Scientist: What is the target?

Colleague: A STAS/SEC14 domain-containing protein from Bacillales. The sequence may be just one domain of it.

Scientist: And the site?

Colleague: A surface of helices, strands and loops, met by a minibinder's two helices and tail. All structures and binding effects here are computed, not observed.

Scientist: The target sequence is: MSKQNISTTVSGDLIVTHLIGKINTDDVNEWFHGFEHACQQFISENRKYKLLVDRKGYTPDHFSVQKAWKDKFFNETLLNHSKAIAFLLEEGEIMNYLQQSNTKKSVNFFDNYEQALIWLNEYSI

The starting binder is: QNEKEKKAMALLMRMIRRVMRRAAEVLEGGADEEEIEELIEEMMQVMDAMDYYAFIMNYYNDDEQ

Here is the predicted structure of the unmutated complex.
């Protein structure tokens, strides 16, 4: 099981955010505070960003954590300022379903951090 | 696109059917604590998948044509 990692960093137009390990609802709130802050820096300047959303090793401890994540991340304002999103997940059934269900060219799913970064860096408008 | 959507639905339905089968076994067999915990974990995985699917359907990007 991965060590807990809740962090968000900005480099150029790239925001990398981590929500990893055993997570409760307080952890989601802490994560969102940092994530939203990073996004708002771009939004306040009417600039768009690229996202690497890293939940590889994410282990929610209750159903309420899933609801908290959904309510926070699926935010139209934040997502409308995104140019491209790479989701980093564990390999398996979930990723297979998401890859098969994905209809968006600006969204992709990876189990490898460096591959996600390469795709985001090569992604052009 | 229609074929991709059918495949995605089939994958989701397979996951749901597995959860339902396990839930039925739990109810019929007098499941122990570990079996119940495993079911809850699988249910959360399906919920997470459905949440990501909802994201894909609602995500807007100017590059979409």
């Amino acid at each position: 099981m991965s060590k807990q990692n809740i962090s968000t960093t900005v480099s150029g137009d790239l925001i990398v955010t981590h929500l990893i390990g055993k997570i409760n609802t307080d952890d989601v709130n802490e994560w969102f505070h940092g994530f939203e802050h990073a996004c708002q820096q771009f939004i306040s300047e009417n600039r768009k960003y690229k996202l690497l959303v890293d939940r590889k090793g994410y282990t929610p401890d209750h159903f309420s954590v899933q609801k908290a994540w959904k309510d926070k991340f699926f935010n139209e304002t934040l997502l409308n300022h995104s140019k491209a999103i790479a989701f980093l997940l564990e390999e398996g059934e979930i990723m297979n379903y998401l890859q098969q269900s994905n209809t968006k060219k600006s969204v992709n799913f990876f189990d490898n951090y460096e591959q996600a970064l390469i795709w985001l860096n090569e992604y052009s408008i | 696109q229609n074929e991709k959507e059918k495949k995605a639905m089939a994958l989701l339905m397979r996951m749901i059917r597995r959860v339902m089968r396990r839930a039925a076994e739990v109810l019929e067999g007098g499941a122990d604590e570990e079996e119940i915990e495993e079911l809850i974990e699988e249910m959360m995985q399906v919920m997470d998948a459905m949440d990501y699917y909802a994201f894909i359907m609602n995500y807007y990007n100017d590059d979409e044509q």

Each mutant is compared with the parent, the best design so far. Does binding rise after p.Ile56Leu in the binder's second helix?

Colleague: Yes, it is predicted to rise. Leucine keeps isoleucine's contacts with the target's Asn102 and Phe109 and adds Val107. Branching farther from the backbone may help it fit this largely nonpolar patch. The binder's Tyr52 also gains the target's Phe74. This becomes the parent.

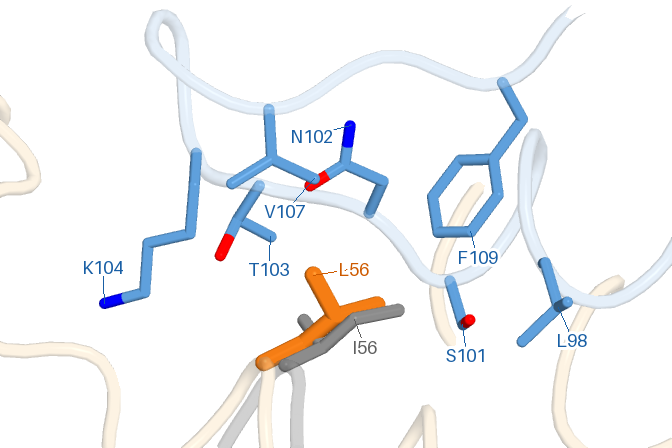
Binder edit p.Ile56Leu near the target's Asn102, Val107 and Phe109, with the old side chain gray, the new one orange and target residues blue. These views use one predicted model apiece and draw its polar contacts as dashes; the description keeps to bonds found in a majority of the models.

Scientist: How would binding shift with p.Leu12Asn, in the first helix?

Colleague: It would likely weaken. Asparagine still touches the target's Tyr97 and adds a hydrogen bond to it, but the binder's Lys4, Lys7 and Ala8 all lose the target's Gln100. A short polar side chain may seat this helix less well. The parent stays.

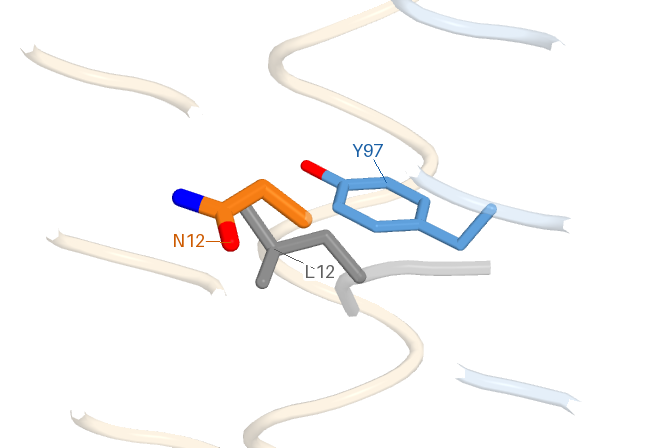
Binder edit p.Leu12Asn beside the target's Tyr97.

Scientist: What's the effect of p.Tyr53Arg, in the second helix?

Colleague: Positive, by prediction, so it is carried forward. Tyrosine lies against the target's Tyr97 and Ser101, while arginine touches only Tyr97. Arginine can pair well with aromatic rings, but the contacts alone don't explain the gain.

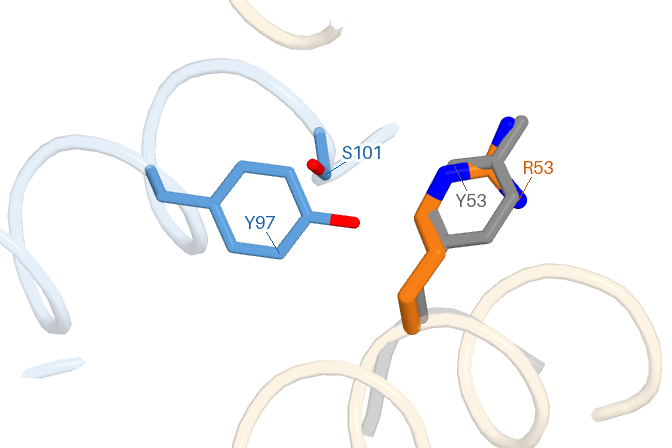
Binder edit p.Tyr53Arg with the target's Tyr97 and Ser101.

Scientist: What's the verdict on p.Leu12Met/p.Glu41Gln?

Colleague: Favourable: modelled binding improves, and both edits are kept. Methionine preserves nonpolar contact with the target's Tyr97. In the second helix, Glu41 has no lasting partner, whereas glutamine, which can donate a hydrogen bond, makes one to the backbone of the target's Pro60. The binder's Arg53 also gains a hydrogen bond to Tyr97. Neither edit can be credited alone.

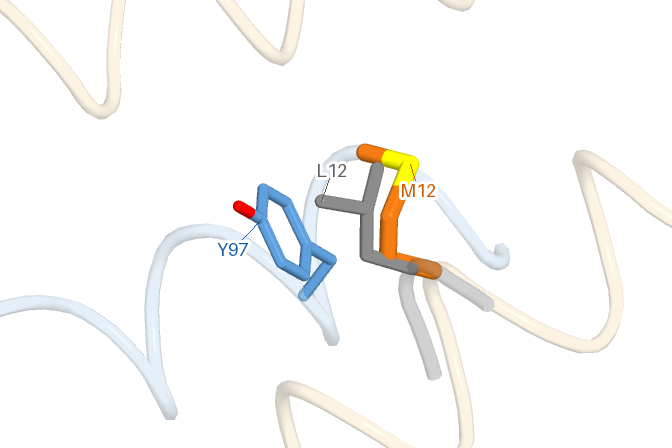
Binder edit p.Leu12Met beside the target's Tyr97.

Scientist: Does binding rise after p.Ile40Lys/p.Tyr59Phe?

Colleague: No, the prediction stays about flat, and the parent stands. In the second helix, Ile40 rests on the target's Phe63, which lysine only grazes. In the tail, phenylalanine keeps tyrosine's contact with the target's Leu79 and adds a hydrogen bond from its own backbone to the target's Lys104. The changes may be minor or may cancel.

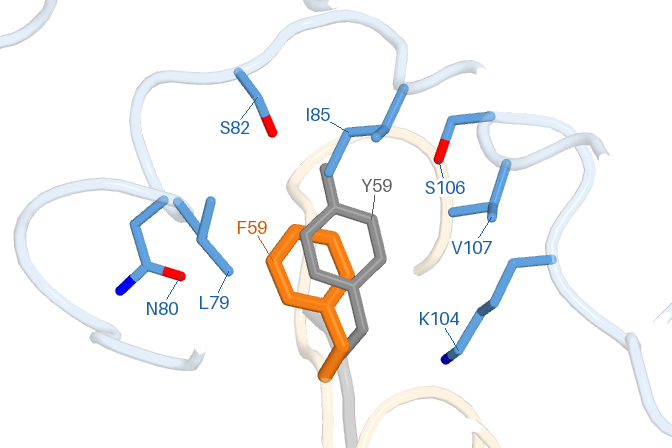
Binder edit p.Tyr59Phe among target residues including Leu79 and Lys104.

Scientist: How would binding shift with p.Met44Ile/p.Arg53Phe/p.Glu64Trp?

Colleague: It would likely weaken sharply, so none is kept. Isoleucine retains the target's Pro60, His62 and Phe63 and adds Gln66. Tryptophan gives an unengaged tail position contact with the target's Asn80. Phenylalanine still meets the target's Tyr97 but cannot make arginine's hydrogen bond, and the binder's Leu11 loses the target's Asn96. Those losses may contribute, though no single cause is isolated.

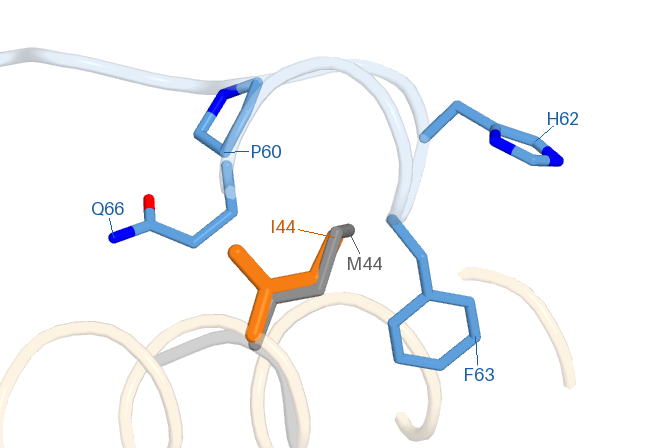
Binder edit p.Met44Ile with the target's Pro60, His62, Phe63 and Gln66.

Scientist: What's the effect of p.Arg18Leu, in the first helix?

Colleague: Negative, and the predicted drop is large. Arginine forms a salt bridge with the target's Glu93. Leucine, shorter and uncharged, hardly reaches it, which probably explains much of the loss. The parent is unchanged.

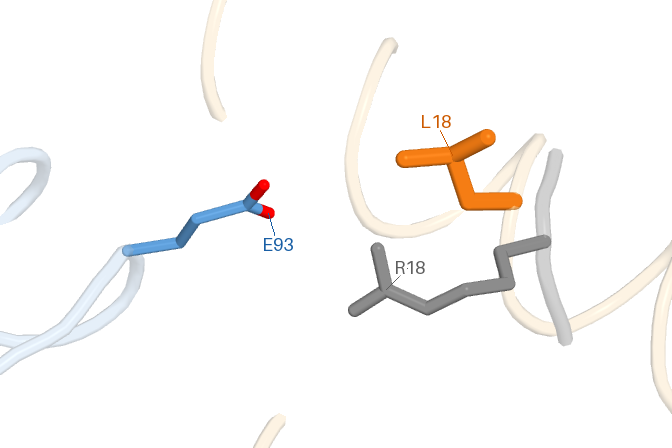
Binder edit p.Arg18Leu near the target's Glu93.

Scientist: What's the verdict on p.Tyr60Leu, in the tail?

Colleague: Neutral. Computed binding is about the same, and we keep the parent. Both side chains merely brush the target's Asn80, so there seems little to gain or lose.

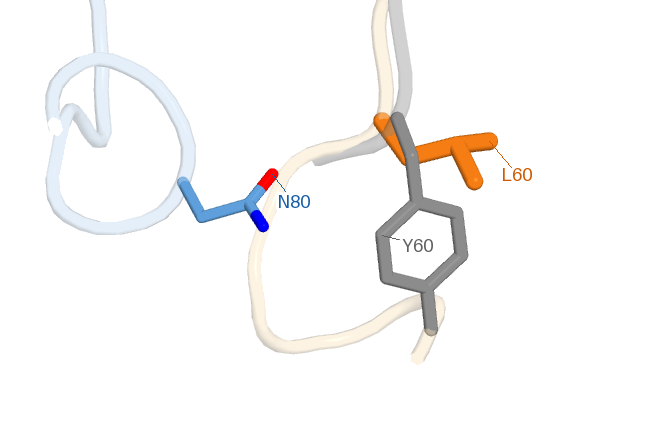
Binder edit p.Tyr60Leu near the target's Asn80.

Scientist: Does binding rise after p.Met43Val, in the second helix?

Colleague: No, it is expected to stay about level, so methionine remains. Both residues sit against the target's Phe63, and a smaller nonpolar side chain apparently suffices.

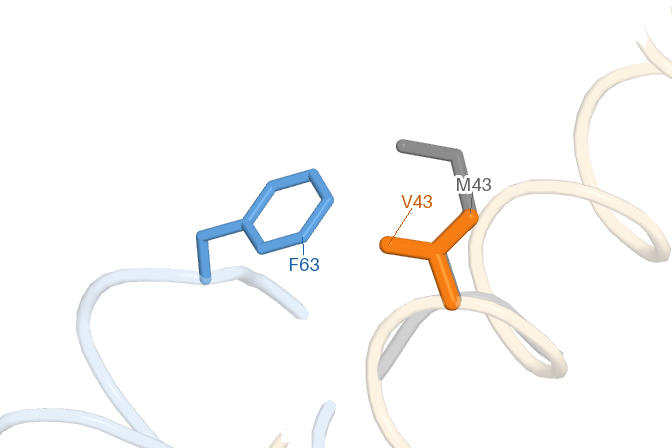
Binder edit p.Met43Val beside the target's Phe63.

Scientist: How would binding shift with p.Tyr59Phe alone?

Colleague: It would probably not shift, and tyrosine stays. Again the ring holds the target's Leu79 and the backbone bonds to Lys104. The hydroxyl looks dispensable, and this suggests that p.Ile40Lys was roughly neutral too.

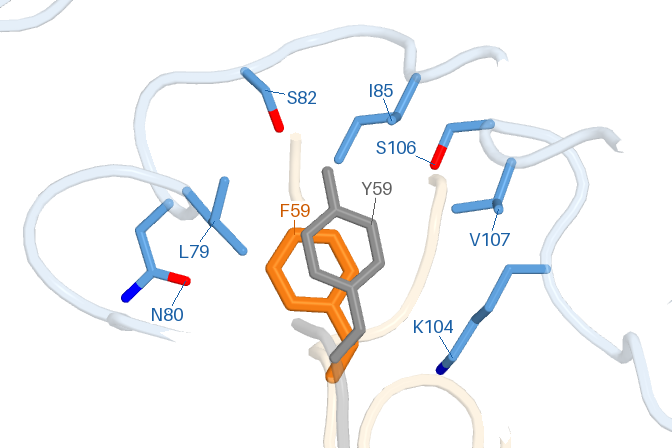
Binder edit p.Tyr59Phe with target residues including Leu79, Ile85 and Lys104.

Scientist: What's the effect of p.Arg18Lys?

Colleague: Negative in the model, though less so than leucine, and arginine stays. Lysine keeps the salt bridge to the target's Glu93, while the binder's Arg53 loses its hydrogen bond to the target's Tyr97. Charge seems to be only part of the need here. Arginine's longer reach and forked tip may suit the carboxylate better.

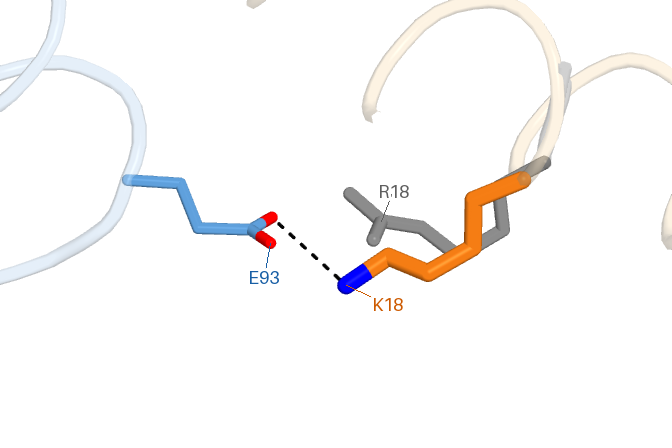
Binder edit p.Arg18Lys near the target's Glu93.

Scientist: What's the verdict on p.Glu5Gln/p.Tyr52His/p.Asn61Ser?

Colleague: Favourable, with stronger predicted binding, making this the parent. Histidine gives up tyrosine's hydrogen bond to the target's Arg55, but its ring stays against Phe74, Phe87 and Leu98. The other two positions go from no stable contact to hydrogen bonds: Gln5 with the backbone of the target's Ser101, and Ser61 with the target's Ser106.

Farther along the tail, the binder's Asp63 meets the target's Tyr123, and its Glu64 bonds to the backbone of the target's Lys105 and Ser106. Better anchoring at both ends may be the reason, but the credit can't be divided.

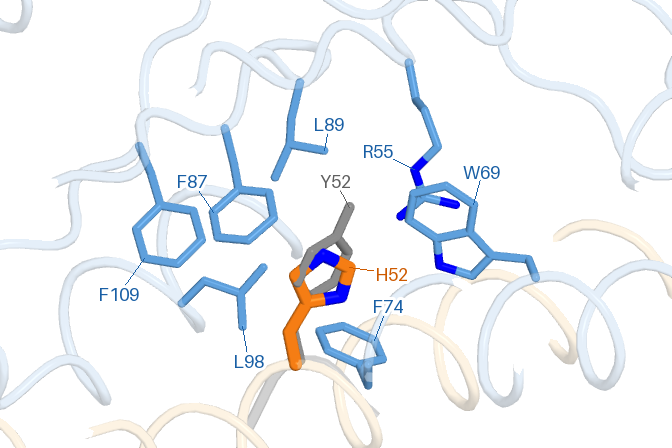
Binder edit p.Tyr52His among target residues including Arg55, Phe74, Phe87 and Leu98.

Scientist: Does binding rise after p.Ala49Asn/p.Phe55Ser/p.Asp62Glu?

Colleague: No, it is predicted to fall steeply, and the mutant is dropped. It has no reliable placement on the target, so only the old contacts can guide us. The binder's Ala49 fits against the target's Ile94 and Tyr97, its Phe55 against Phe74, Leu79, Ile85 and Phe87, and its Asp62 forms a salt bridge with Lys48. Putting polar side chains into two hydrophobic spots is a plausible cause, though the tail edit could contribute.

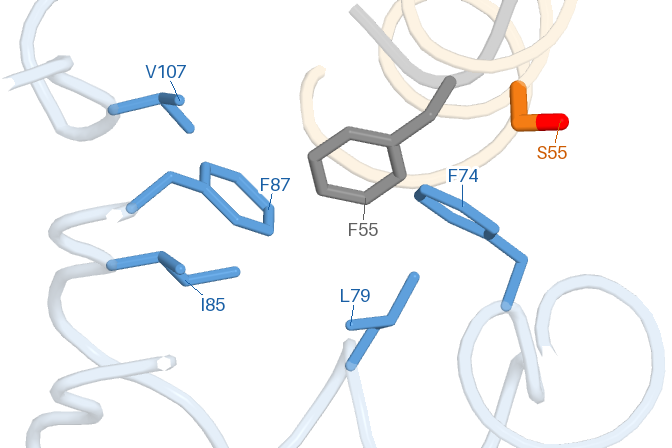
Binder edit p.Phe55Ser with the target's Phe74, Leu79, Ile85, Phe87 and Val107.

Scientist: How would binding shift with p.Ala8Met, in the first helix?

Colleague: It would likely weaken greatly, so alanine stays. Alanine nestles among the target's Tyr97, Gln100 and Ser101, and methionine retains only Ser101. The binder's Lys4 and Lys7 lose Gln100, and its Gln5 loses the bond to Ser101. The extra bulk probably pushes the helix away.

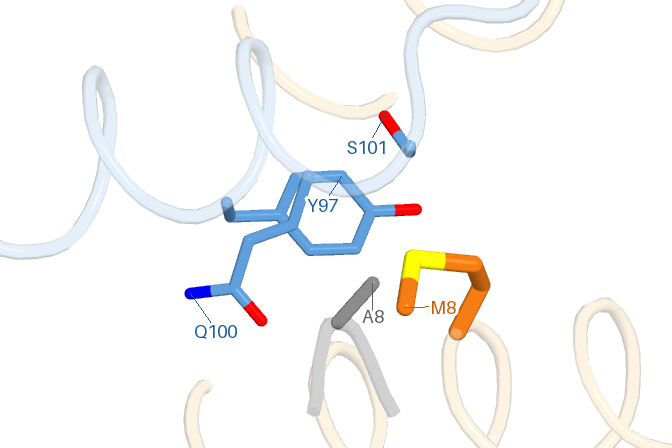
Binder edit p.Ala8Met with the target's Tyr97, Gln100 and Ser101.

Scientist: What's the effect of p.Met47Lys, in the second helix?

Colleague: Neutral, as computed, and it isn't adopted. Methionine touches the target's Phe63, whereas lysine just skims Gln66 and Lys70. The binder's Ile40 also loses Phe63, while its Gln41 gains the target's Thr59. This edge of the interface seems forgiving.

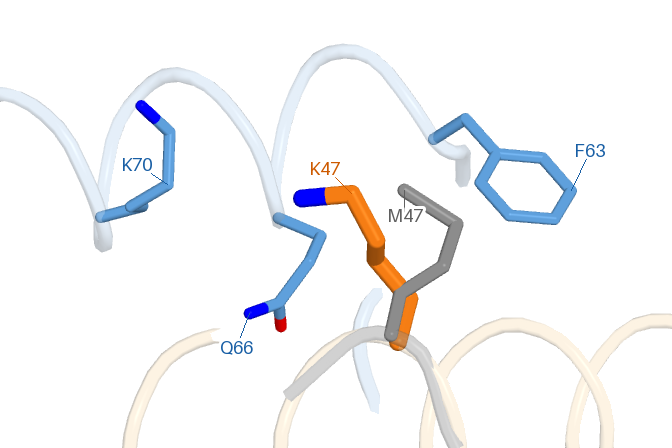
Binder edit p.Met47Lys near the target's Phe63, Gln66 and Lys70.

Scientist: What's the verdict on p.Asp48Val/p.Asp51Glu/p.Asp63Thr?

Colleague: Unfavourable, with far weaker predicted binding, so the parent holds. In the second helix, Asp48 has a salt bridge to the target's Arg55 and a hydrogen bond to Gln66. Valine makes neither, simply touching Tyr58 and Gln66. The binder's Glu51 bonds to Gln66 and keeps the target's Lys70 but loses Phe74. In the tail, threonine loses the hydrogen bond to the target's Tyr123. The binder's Ile40 and Met43 also leave the target's Phe63. The missing salt bridge is a suspect, but only one of several.

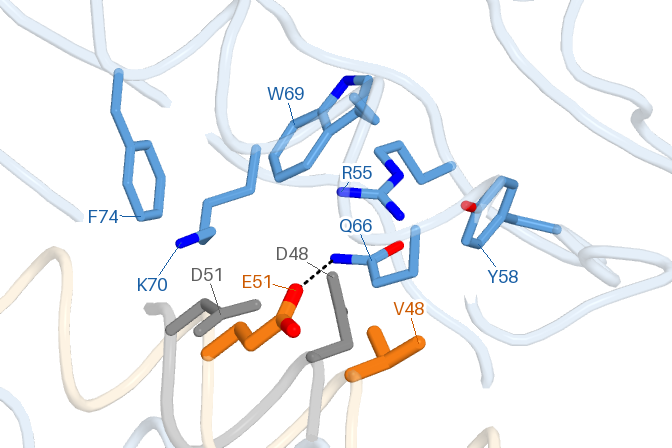
Binder edits p.Asp48Val/p.Asp51Glu among target residues including Arg55, Gln66, Lys70 and Phe74.

Scientist: Does binding rise after p.Asp48Glu/p.Ala49Gly/p.His52Ile?

Colleague: No, modelled binding falls, and these edits are set aside. Glutamate preserves the links to the target's Arg55 and Gln66. Glycine, lacking alanine's methyl group, scarcely meets the target's Ile94 and Tyr97, and may loosen the helix. Isoleucine keeps the target's Phe87 and Leu98 but trades Phe74 for Trp69 and Phe109. Keeping the salt bridge isn't enough here, though which edit costs most is unclear.

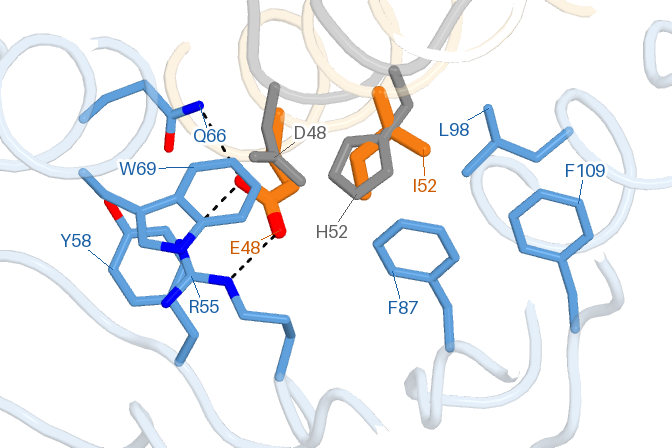
Binder edits p.Asp48Glu/p.His52Ile among target residues including Arg55, Gln66, Trp69 and Phe87.

Scientist: Which design is best overall?

Colleague: The one carrying p.Glu5Gln/p.Leu12Met/p.Glu41Gln/p.Tyr52His/p.Tyr53Arg/p.Ile56Leu/p.Asn61Ser. It is predicted to bind far better than the start, with a confidently modelled interface.

Its sequence is: QNEKQKKAMALMMRMIRRVMRRAAEVLEGGADEEEIEELIQEMMQVMDAMDHRAFLMNYYSDDEQ

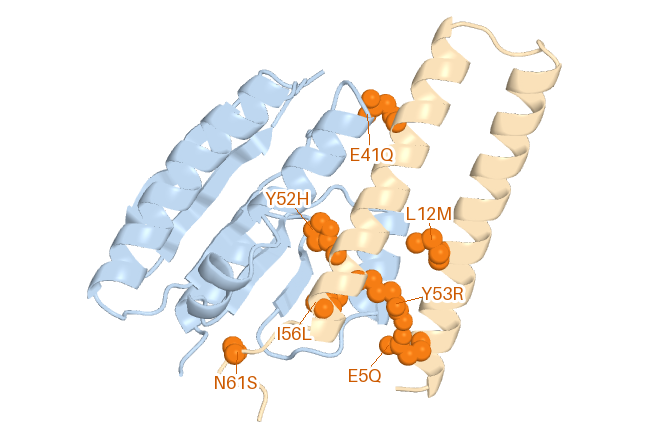
The whole final complex, with the target pale blue, the binder pale orange and side chains that differ from the start as orange spheres.

Scientist: So what does this target want from a binder?

Colleague: In the binder's first helix, the predictions favor a small residue at 8, a nonpolar one at 12 against the target's Tyr97, and arginine at 18 facing the target's Glu93. In the second, they favor arginine at 53, also on Tyr97, and leucine at 56 against the target's Val107 and Phe109.

With less certainty, since these edits come in groups, they favor an acid at binder position 48 for the target's Arg55, alanine at 49, and rings at 52 and 55 against the target's Phe74 and Phe87. Hydrogen-bonding side chains at binder positions 5, 41 and 61 also accompany gains. Positions 40, 43, 47, 59 and 60 tolerate the replacements tried.

They argue against bulk at binder position 8, asparagine at 12 and giving up arginine at 18, and more tentatively against polar residues at 49 and 55 or losing the charge at 48.